# Mutating a nanobody against a Rap1a immunity protein

The target is a Rap1a immunity protein domain-containing protein from Acetobacteraceae.

Target sequence: MKIARLLALGCVLAAGLPATHASAQRVSRMTGEQLGTLCTKPAGTGICDSYISGVADAGALDHLFVRNAEKDAKDVAAFCITPETPTADMRTKVVGWMKAHREGLSRPAGEVVFTALHESYPCGGGK

Starting nanobody, numbered sequentially like the target: QVQLQESGGGLVQPGGSLRLSCAASGFTFGDDWMYWVRQAPEKGLEWVSVINLDGGTKYYADSVKGRFTVSRDNAKNTLYLQMNSLKPEDAAQYYCAKDDDDGGIFTFDVRGQGTQVTVSS

Every structure and binding outcome here is a computed prediction, and none is an experimental measurement.

1. We begin with T57V in CDR2 and F106Y in CDR3. The predicted grip on the target neither tightens nor loosens appreciably. V57 rests against target K93, which threonine only grazes. Y106 hydrogen-bonds to target E33 and holds on to R102, but gives up the phenylalanine's contacts with G36, M98, K99 and L105. Binder I105 takes over M98 and K99, so gains and losses may cancel. The starting design remains the running best.

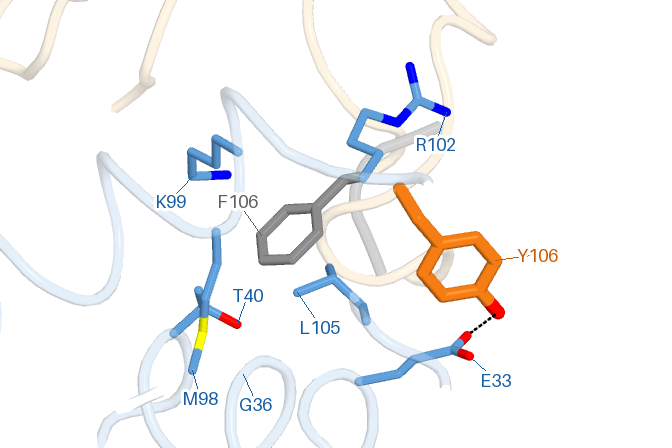
F106Y, with the old side chain gray, the new one orange, and target residues including E33, M98, K99 and R102 blue. Dashes in these pictures mark polar contacts in a single prediction; only those that persist from model to model count as bonds in the text.

2. Next come I105V and F106P, which seem to diminish predicted affinity. In the running best, both residues touch target G36, and F106 also makes a backbone hydrogen bond to target R102. The mutant has no reliable placement on the target. Both side chains shrink and proline restricts the backbone, so the loop probably loses nonpolar surface and shape together.

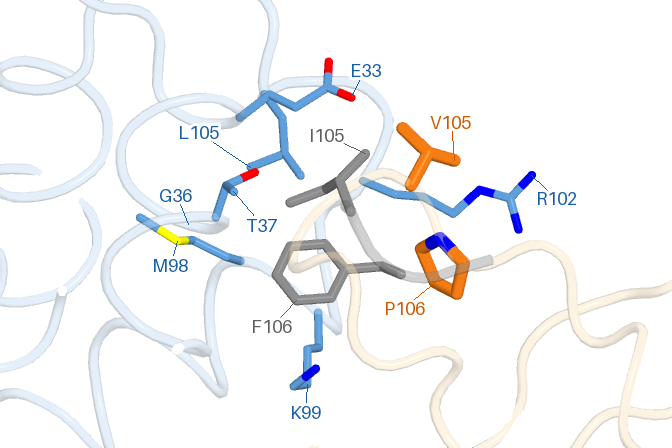
I105V and F106P near target G36, M98, K99, R102 and L105.

3. The mutant carrying V50A and G103A is predicted to bind far less avidly than the running best. Binder V50 lies against target K99, while binder G103 has no lasting contact. No dependable complex emerges, so we can only infer a cause: alanine at 50 may leave a gap beside the lysine, or CDR3 may need glycine's flexibility at 103.

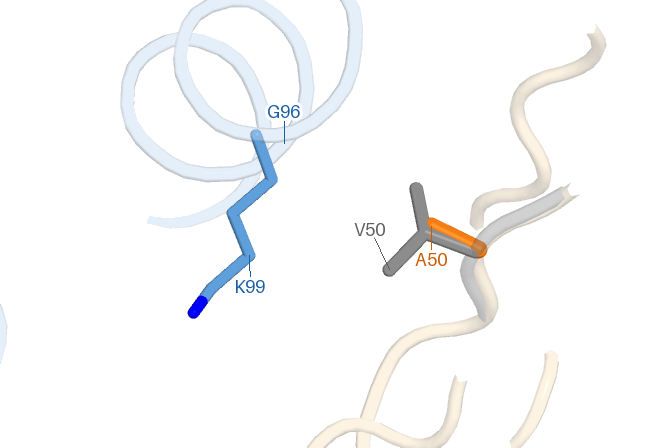
V50A, overlaid on the earlier design's pose, with target G96 and K99.

4. Assuming the binder acquires D99I and G103I, the complex is expected to be far less stable. Binder D99 forms a salt bridge with target K99, and isoleucine offers no charge to replace it. That is a plausible cause, but the mutant's position is uncertain, and a branched side chain at 103 could also distort the loop.

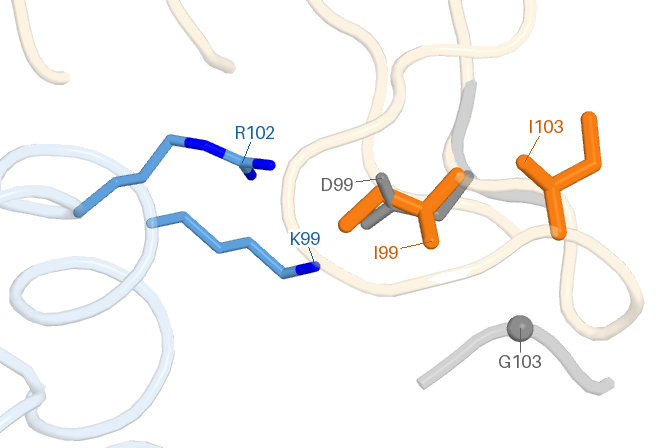
D99I and G103I, superimposed on the earlier design's pose, with target K99 and R102.

5. With Y59W and F108W, predicted recognition of the target is essentially intact. W59 covers target G96, W97 and A100 as tyrosine does, though without the hydrogen bond to the K93 backbone. W108 keeps the contact with target R102. Meanwhile, target M98 passes from binder F106 to I105, and F106 also leaves target K99. The larger rings seem tolerated as a pair, but neither is carried forward.

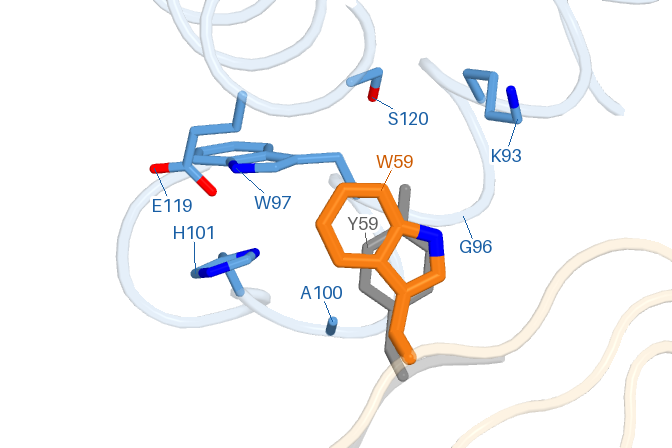
Y59W among target residues including K93, G96, W97 and A100.

6. For the mutant combining Y35L, Y59A and T107R, computed affinity declines sharply. In the running best, Y35 hydrogen-bonds to target K99, Y59 lies along the same helix, and T107 just brushes target R102. The mutant finds no convincing pose. Removing two rings and their hydroxyls probably costs both packing and hydrogen bonds, and the new arginine might be repelled by R102.

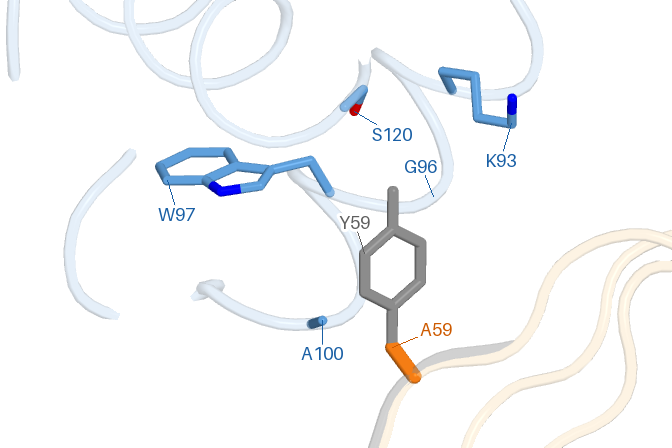
Y59A, laid onto the earlier design's pose, with target K93, G96, W97 and A100.

7. Now take W33D with V50W. The modelled grip loosens greatly. Binder W33 normally spreads across target T92, V95, G96 and K99, a surface that a small, charged aspartate can hardly cover. Tryptophan at 50, in turn, may crowd the lysine that valine fits against. Without a trustworthy structure for the mutant, both explanations remain open.

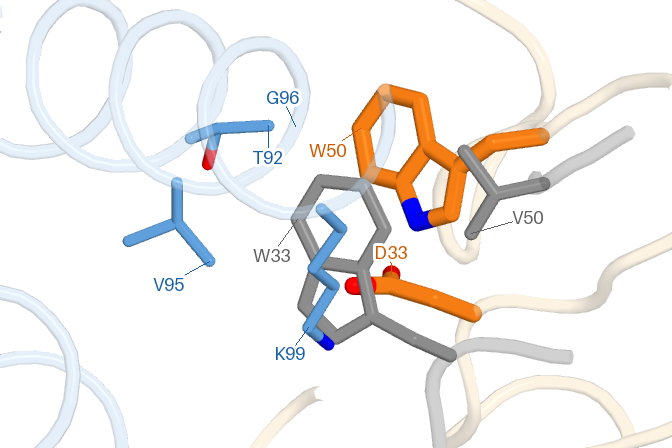
W33D and V50W beside target T92, V95, G96 and K99.

8. Together, D32N and F106I seem to enhance predicted affinity. Binder position 32 makes no steady contact before or after. I106 touches target K99 and R102, a smaller footprint than the phenylalanine's, while binder I105 gains contact with K99. These contacts do not readily explain the gain, although a smaller side chain may let the loop settle more comfortably. Both mutations enter the running best.

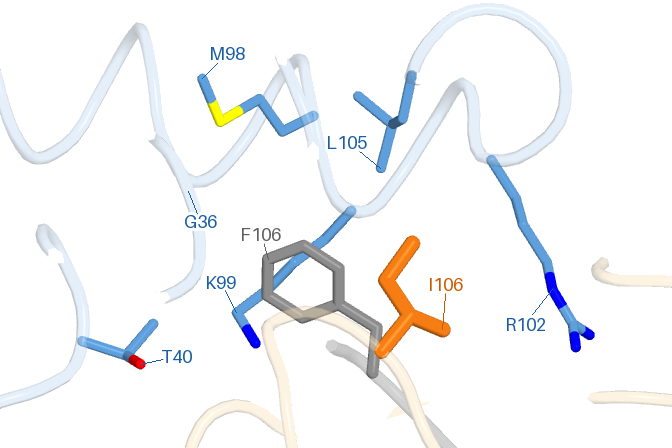
F106I with target G36, M98, K99, R102 and L105.

9. The V50T and I105Y mutant is expected to bind far less avidly than the running best. Binder I105 now nestles among target E33, G36, M98 and K99, with a backbone hydrogen bond to K99, and tyrosine may be too long for that space. Threonine keeps roughly the shape of V50 but puts a hydroxyl into its contact with the lysine. The mutant cannot be placed with confidence, and either change could be responsible.

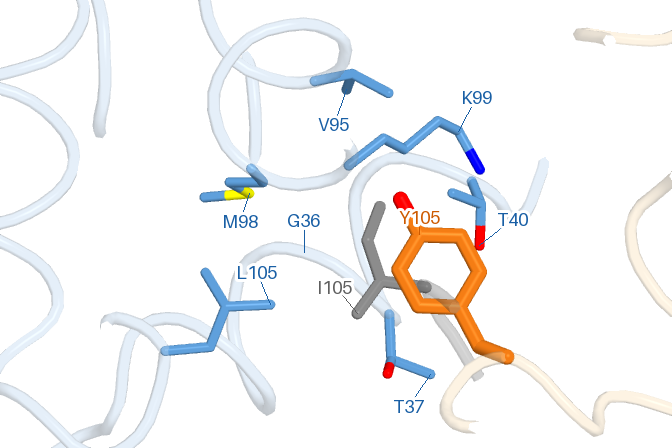
I105Y, overlaid on the earlier design's pose, near target G36, T37, M98 and K99.

10. If the binder takes on W33Q and Y35F, the complex is predicted to be much less stable. Glutamine lacks the broad ring that W33 lays on the target helix, and phenylalanine lacks the hydroxyl through which Y35 bonds to target K99. No clear binding arrangement appears. Both losses could matter, so we cannot put a price on the hydroxyl alone.

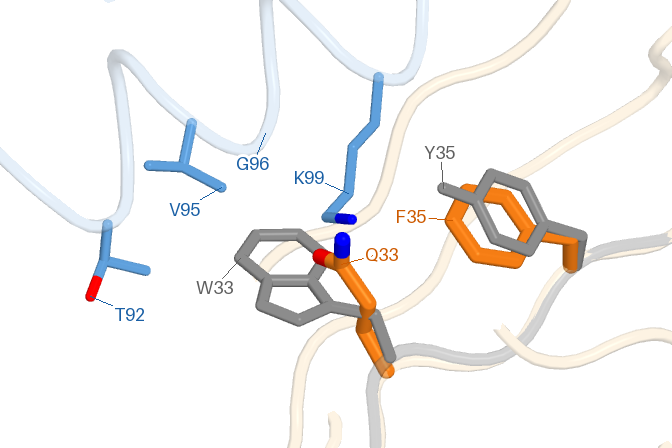
W33Q and Y35F, superimposed on the earlier design's pose, with target T92, V95, G96 and K99.

11. With D101E and I105P, modelled recognition is far poorer. Binder D101 has a backbone hydrogen bond with target K41, which glutamate could in principle keep. Proline looks more disruptive, since it removes the isoleucine's reach toward target M98 and K99 and has no backbone NH to donate. That remains an inference, as the mutant's pose is unresolved.

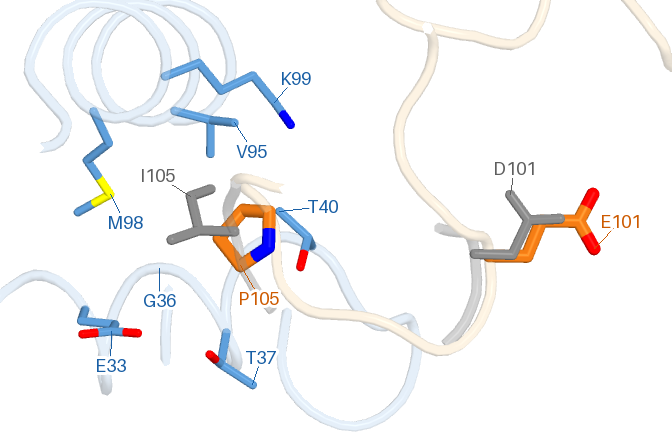
I105P and D101E with target residues including E33, G36, M98 and K99.

12. For F108W on its own, predicted affinity improves. In the running best, F108 only skims target R102, whereas W108 lies properly against it. A broad, electron-rich indole suits arginine's flat, positively charged end, which probably explains the gain. The same mutation brings no net benefit in mutant 5, where Y59W accompanies it and the original phenylalanine already has that contact, so context appears to matter. F108W joins the running best.

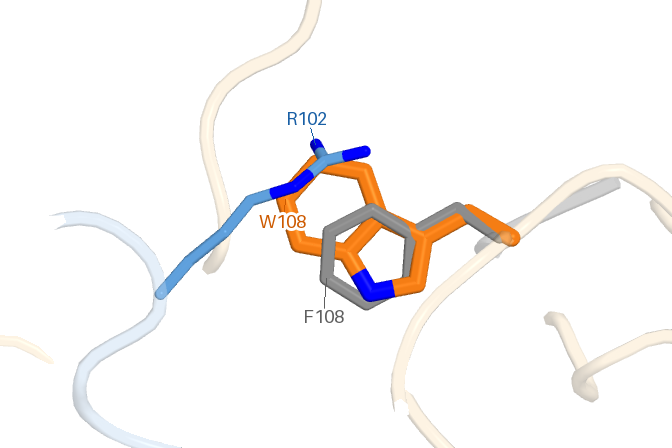
F108W beside target R102.

13. Here we have G55S, T57V and T107G, and the predicted grip tightens. V57 touches target K93, as T57 does by this stage, and neither S55 nor G107 has a steady contact. The main changes lie elsewhere: binder Y59 reaches target H101, I105 reaches target L105, and I106 reaches target E33. Hydrogen bonds disappear between Y59 and the target's K93 backbone, and between binder D101 and G103 and target K41. Glycine may free CDR3 to pack more closely, but no single mutation can claim the credit. All three are carried forward.

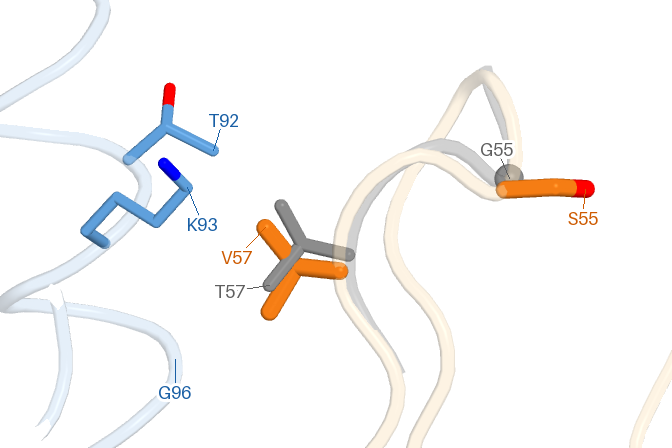
T57V and G55S with target T92, K93 and G96.

14. The combination of V57T, I106F and W108Y seems to diminish computed affinity greatly. T57 makes only glancing contact with target T92 and K93. F106 keeps target E33 and R102 and adds L105, but lacks the backbone hydrogen bond that I106 now makes to R102. Y108 still meets that arginine, with a smaller ring. Binder Y59 also loses target H101, and I105 loses a backbone hydrogen bond to target T37. Several modest losses may be adding up.

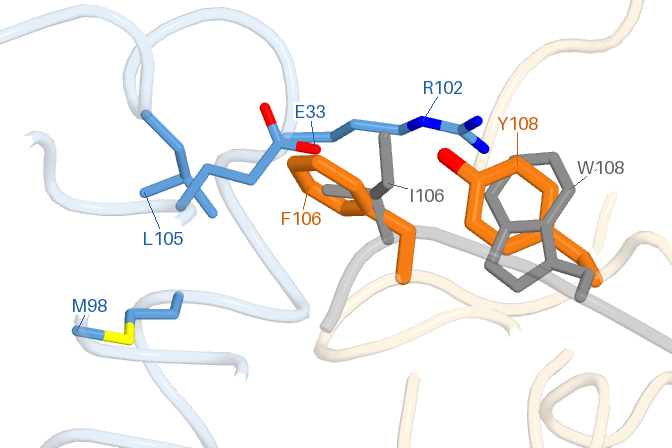
I106F and W108Y with target E33, M98, R102 and L105.

15. The mutant with Y35D, D99L and G104E is predicted to bind much less avidly than the running best. D35 takes over the salt bridge to target K99, while L99 touches target T40. The lysine thus keeps a countercharge but loses the tyrosine's packing. E104 brings negative charge close to target E33, where glycine merely brushes T37 and T40. Binder V57 gains target T92, and CDR3 gains backbone hydrogen bonds to target T40 and K41, but Y59 loses target H101 and I105 loses T40. Repulsion and lost packing plausibly outweigh the gains.

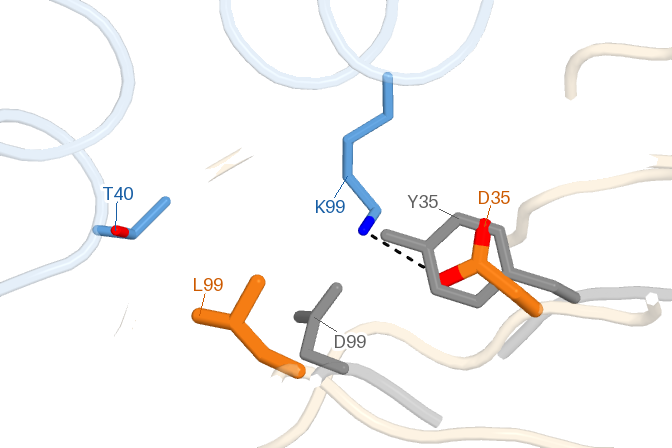
Y35D and D99L with target T40 and K99.

The overall best is therefore mutant 13, carrying D32N, G55S, T57V, F106I, T107G and F108W. It is predicted to bind far better than the starting design, and its interface is modelled with confidence.

Final sequence: QVQLQESGGGLVQPGGSLRLSCAASGFTFGDNWMYWVRQAPEKGLEWVSVINLDSGVKYYADSVKGRFTVSRDNAKNTLYLQMNSLKPEDAAQYYCAKDDDDGGIIGWDVRGQGTQVTVSS

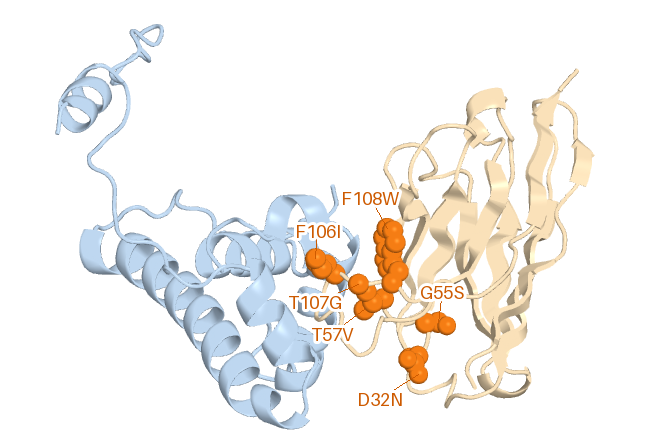
The whole final complex, with the target pale blue, the binder pale orange, and side chains that differ from the start as orange spheres.

So what does this target want? The predictions favor a binder that surrounds target K99, with a negative charge at D99, a hydrogen-bonding ring at Y35, a broad aromatic at W33 and a compact nonpolar side chain at V50. Along the same helix, they favor an aromatic at binder position 59 over target G96, W97 and A100, with binder W47 and V57 adding contacts to A100 and K93 respectively.

In CDR3, the predictions favor isoleucines at 105 and 106, spanning the target surface from E33 and G36 to M98 and R102, and tryptophan at 108 against R102, the only gain traced to a single mutation. They disfavor mutants that strip or crowd the partners of target K99, put proline at binder position 105 or 106, replace binder G103, or bring an acid close to target E33. Each of those warnings comes from combined mutations, so the blame on any one position remains an inference.